Mutations in a minibinder designed against UPF0250 protein D0C16_12075

The target was UPF0250 protein D0C16_12075 from Cellvibrionales, or possibly one domain of it. The site lay mainly on its strands, where hydrophobic side chains sit among lysines and serines, and took in neighbouring loops and a helix.

Target sequence: MSQQQPPKIEFPCENYPIKVMGDAVPELHSYVIEIMERHAPGFDQTRITVKESSKGSFRSLTVWITATGIDQLSAIHDDLRLNRMIKMVL

Starting binder, a helical design of 65 residues: EEEEEEEELFEFMIQVFIELLNAVKSVEAFEEAKIKFRSAFLDFLKNVKNPEIRKKIEKKLAEIF

Folding the sequences together gives this model.
């Protein structure tokens, strides 16, 4: 009797989604791009999609990258959250 | 008003989380999404001022974890 281990994410992982939620302010988009270029240079900005909350106070961006490792993902998460306009990073 | 924004944020965080869960393709990715969502809700809980939203956050955390 054997148990399978859950699969691990293998790196590099193409088409890895990161969802960034923050205040619906003009600076949000450029801020997210700046951080993502720092950690995932050359990511495809044309794939960024946007959703707004029901009353428009908050905005969620979906960014697609080639993830290179857990350290990169952690750095992205920590770096994004340094700005108070960011409410959630998934 | 700040109270209305907290409810709006709560609802939106759940919507975005569900959207991610529907997009992930592995058990590990699903578990990672839950961990990140829990962290975000705990951060939200630290600053929430509306006691009704506080209760909703606490209830959702208990349901997921």

All structures and binding outcomes described here were computed, and none was measured. Each mutant was compared with the template, the best design up to that point, and all mutated positions belong to the binder.

The first mutant changed I to A at position 57, and predicted binding was improved. Neither side chain, in the third helix, kept steady contact with the target. Binder K36 gained packing against target H77, so the benefit may have been indirect. This mutant became the template.

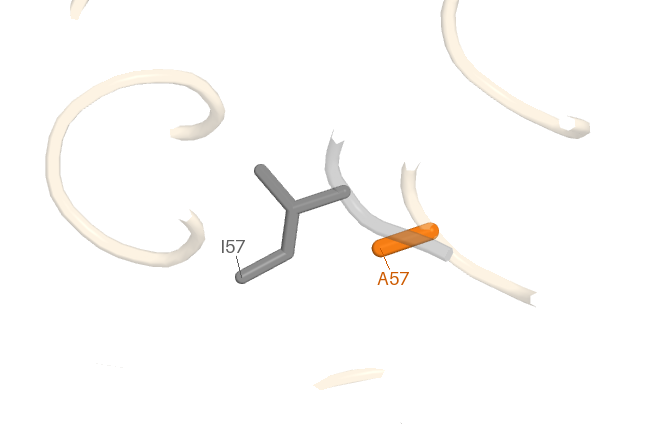
I to A at position 57, with no target residue near enough to draw; close-ups show old side chains in gray, new ones in orange and target residues in blue. These views use one predicted model apiece and draw its polar contacts as dashes; only those that persist from model to model count as bonds in the text.

Changing F to W at position 12 had a negative predicted effect. In the first helix, the phenylalanine lay against target M21, F58 and the stretch from K51 to S53, as well as R59 and S60. Tryptophan kept most of this but lost R59, and binder V16 left target M21. The larger ring probably fitted less well, and it was not kept.

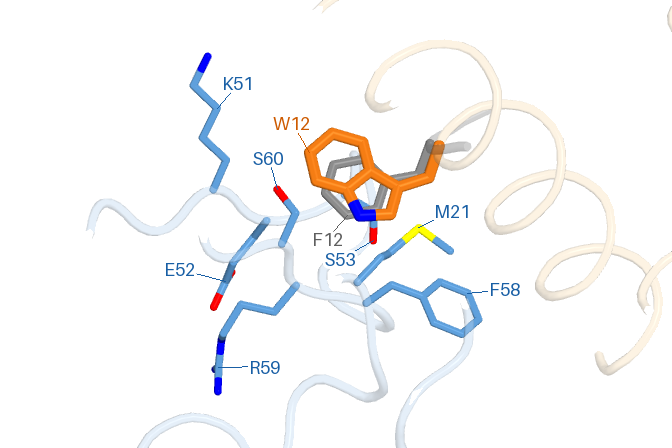
F to W at position 12, with target M21, K51, E52, S53 and F58 to S60.

With F to K at position 37, the design scored far below the template. This second-helix phenylalanine had packed against target M88 and L90. Lysine stayed on L90 and hydrogen-bonded to its backbone, but left M88, as did binder V16. The new bond apparently could not compensate for placing a charge on a hydrophobic patch.

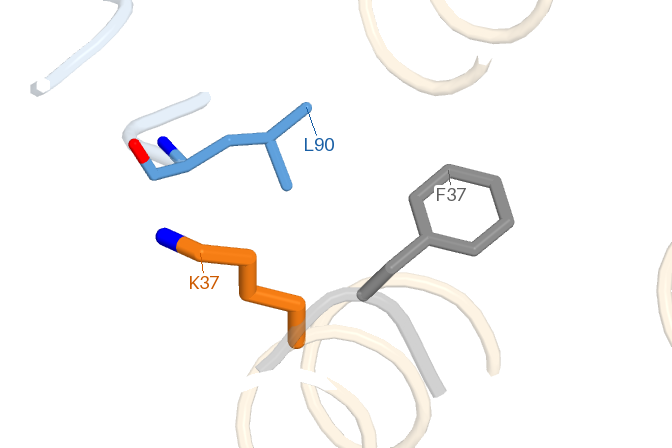
F to K at position 37 beside target L90, with the old binder laid onto the new pose.

The next mutant combined F to I at position 12 with F to L at position 17, and predicted binding was greatly reduced. Isoleucine reached only target K51 and S53, while leucine barely grazed target L90, on which F17 had rested. Both smaller side chains gave up packing, so neither could be blamed alone.

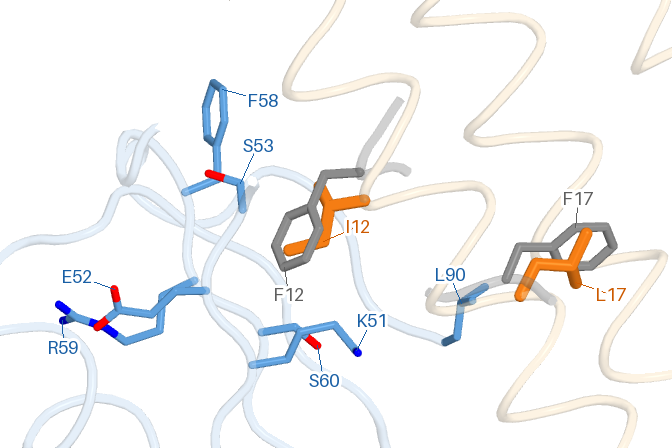
F to I at position 12 and F to L at position 17, with target K51 to S53, F58 to S60 and L90.

A mutant carrying L to M at position 9 and L to A at position 20 was predicted to bind more tightly. Both lay in the first helix. Methionine kept the leucine's contacts with target F58 and K87, while alanine stayed against target K19 and L90 but no longer reached P17. These contacts did not explain the gain or show which mutation supplied it. Both entered the template.

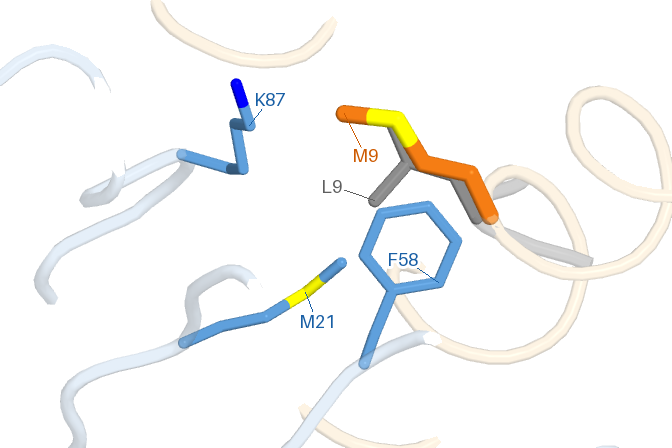
L to M at position 9, with target M21, F58 and K87.

Changing A to G at position 20 together with K to I at position 25 reduced predicted binding. Glycine almost lost touch with target K19 and L90, and binder F17 came off L90. Position 25, in a loop, had no steady target contact either way. The missing methyl group and glycine's poor helix propensity were plausible causes, though not tested separately.

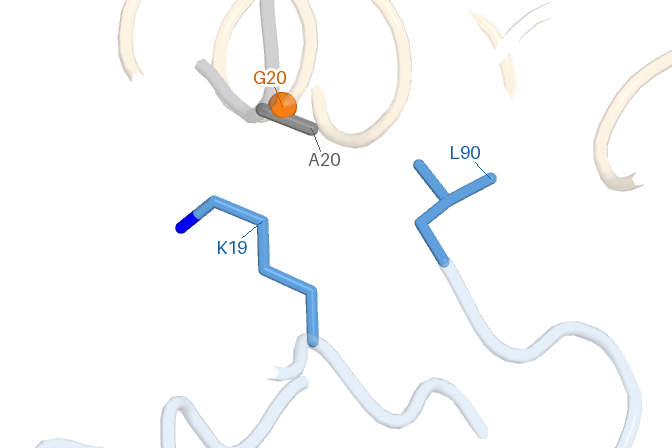
A to G at position 20, with target K19 and L90.

After V to Y at position 27, predicted binding was essentially unchanged. At the start of the second helix, valine had touched target P7, and tyrosine touched P6 instead. Trading one proline contact for another seemed to offer nothing, and the valine stayed.

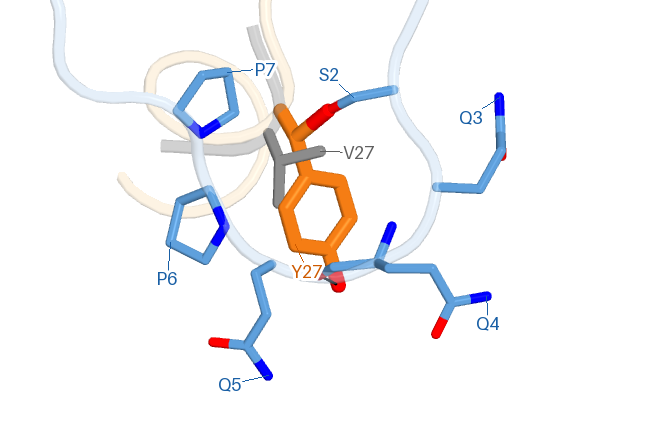
V to Y at position 27, with target S2 to P7.

For M to W at position 13, the predicted effect was strongly negative. Both side chains reached from the first helix to target M21 and M88, but binder A20 lost target L90, and binder D43 lost its salt bridge to target R81. The rigid, bulky ring may have disturbed the fit of both helices.

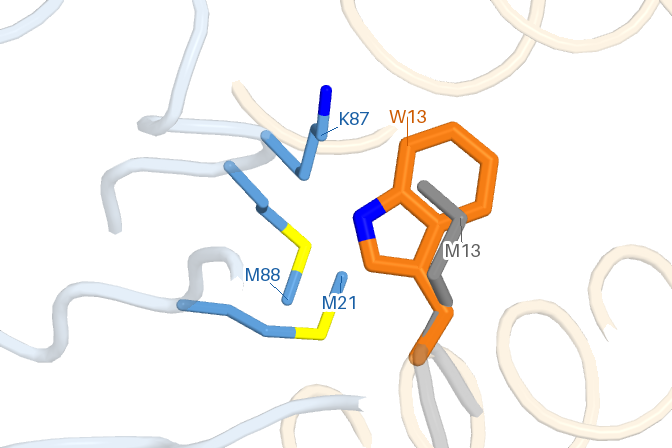
M to W at position 13, with target M21, K87 and M88.

Pairing E to L at position 5 with A to D at position 20 gave a design that scored far below the template. Near the start of the first helix, leucine touched target F58 where glutamate had touched S57. Aspartate formed a salt bridge with target K19 but left L90. The pose shifted, and binder V16 and F17 lost target M88 and L90, respectively. A charge beside that hydrophobic patch was the likelier cause.

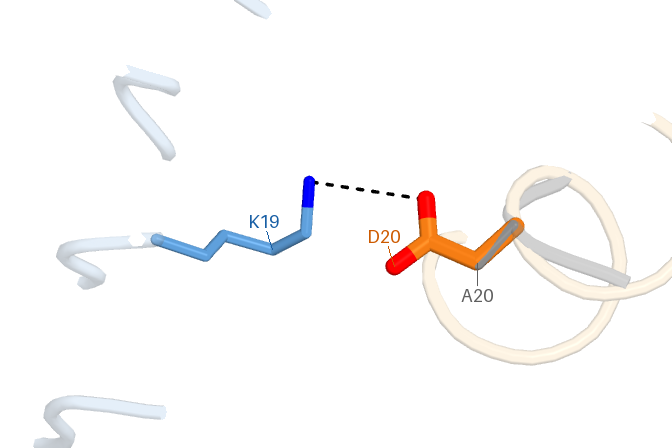
A to D at position 20 beside target K19, with the old binder laid onto the new pose.

The mutant with A to F at position 33 was predicted to bind much more weakly. In the second helix, alanine had only brushed target L90. Phenylalanine packed against it, but binder F17 and A20 both lost their hold there, suggesting that the ring crowded out existing partners.

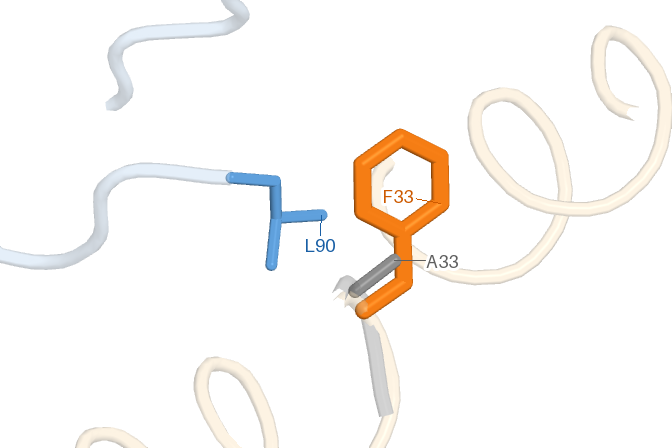
A to F at position 33, with target L90.

Predicted binding was sharply reduced by M to V at position 13. Valine kept target M88 but fell short of M21, and binder V16, A20 and K36 also lost contacts. Since tryptophan had fared badly too, the position seemed to need methionine's combination of reach and flexibility.

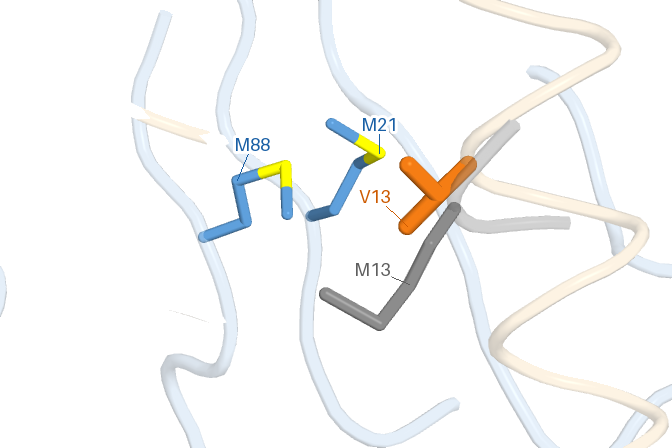
M to V at position 13, with target M21 and M88.

Combining E to L at position 5 with A to W at position 40 had a roughly neutral predicted effect. Leucine again moved from target S57 to F58. In the second helix, alanine had touched only target M88, whereas tryptophan also packed against H77, R81, K87 and V89, hydrogen-bonding to H77 and the V89 backbone. The broader contact brought no net gain, and neither mutation was kept. That L5 was tolerated here added to the suspicion on D20 earlier.

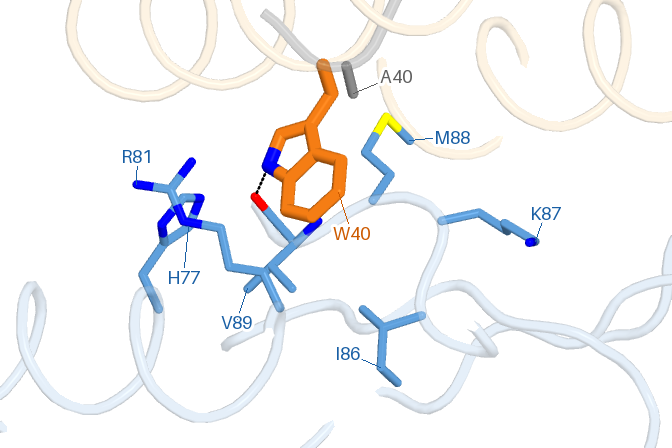
A to W at position 40, with target H77, R81 and I86 to V89.

Changing A to L at position 40 gave a mutant that scored far below the template. Leucine, like alanine, packed only on target M88, and binder M9 and F37 even gained contacts, so the contacts left the drop unexplained. Perhaps leucine added bulk without the compensating hydrogen bonds available to tryptophan.

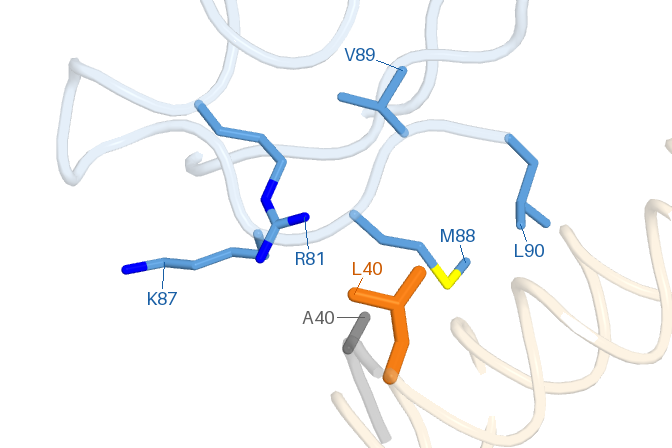
A to L at position 40, with target R81 and K87 to L90.

With A to M at position 20 and V to L at position 27, predicted binding stayed about the same. Methionine added target P17 to K19 and L90, while leucine lost target P7. Position 20 evidently had room for a longer nonpolar side chain, although opposing effects might have cancelled. The template was retained.

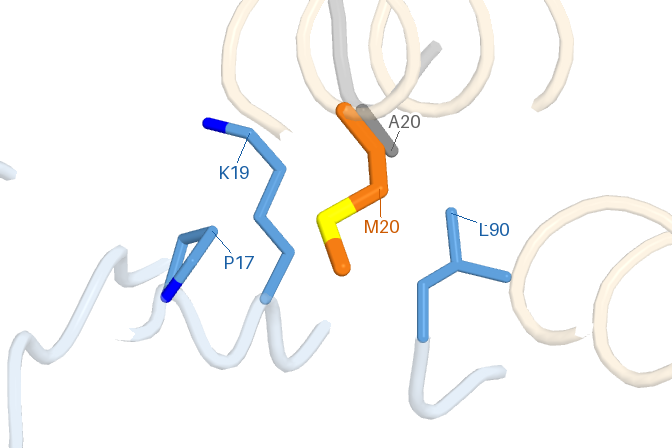
A to M at position 20, with target P17, K19 and L90.

Mutating E to M at position 8 and M to E at position 9 had a large negative predicted effect. From the first helix, E8 had hydrogen-bonded to target S53 and S57 and to the backbone of K55, G56 and S57. Methionine could not replace these bonds and touched only target F58. Glutamate at position 9 kept target F58 but lost K87. The lost bonds probably mattered, though the new charge against an aromatic ring may also have contributed.

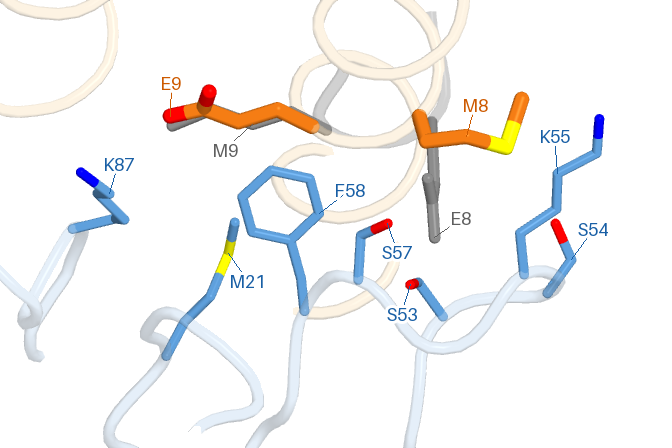
E to M at position 8 and M to E at position 9, with target M21, S53 to K55, S57, F58 and K87.

The mutant with E to R at position 31 scored above the template. Neither side chain, in the second helix, made steady target contact. Nearby, however, binder S26 and A29 gained packing on target I9, and binder E28 formed a backbone-to-backbone hydrogen bond with target P7. Reversing a charge in this acidic stretch may have helped it settle against the target's N-terminal segment. The mutation was carried forward.

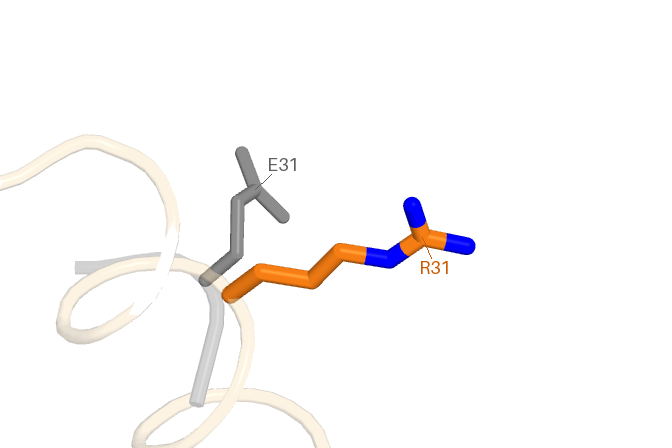
E to R at position 31, with no target residue near enough to draw.

With F to I at position 37 and D to V at position 43, both in the second helix, the design was predicted to bind far more weakly. Isoleucine touched target L90 instead of M88, valine gave up the salt bridge to target R81, and binder M13 lost target M21. Either mutation could have been responsible.

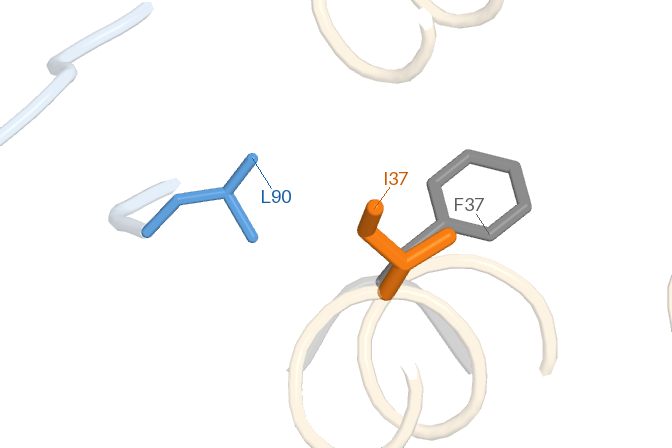
F to I at position 37 beside target L90, with the old binder laid onto the new pose.

The best design carried I to A at position 57, L to M at position 9, L to A at position 20 and E to R at position 31. It scored far above the starting binder, and its interface was predicted with confidence.

Final sequence: EEEEEEEEMFEFMIQVFIEALNAVKSVEAFREAKIKFRSAFLDFLKNVKNPEIRKKAEKKLAEIF

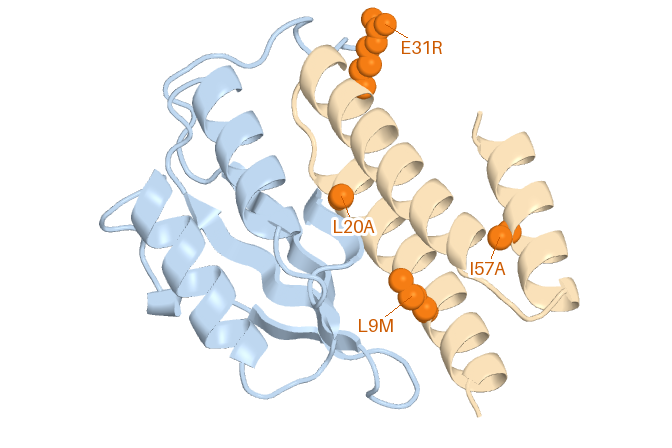
The final complex, with the target in pale blue, the binder in pale orange and the side chains that differ from the start as orange spheres.

Overall, the predictions favored a closely fitted hydrophobic core: binder F12 against target M21 and F58, flexible M13 spanning target M21 and M88, V16 and F37 on target M88, and F17 on target L90. Around it, the preferred design had methionine at position 9 and alanine at positions 20, 33 and 40. Its polar anchors were binder E8 in the target's S53 to S57 turn, E4 and E19 against target lysines, and D43 against target R81. Alanine at position 57 and arginine at position 31 were favored without steady target contact. The predictions argued against resizing positions 12 and 13, placing charges beside target M88 and L90, removing the E8 hydrogen bonds, and introducing phenylalanine at position 33 or leucine at position 40.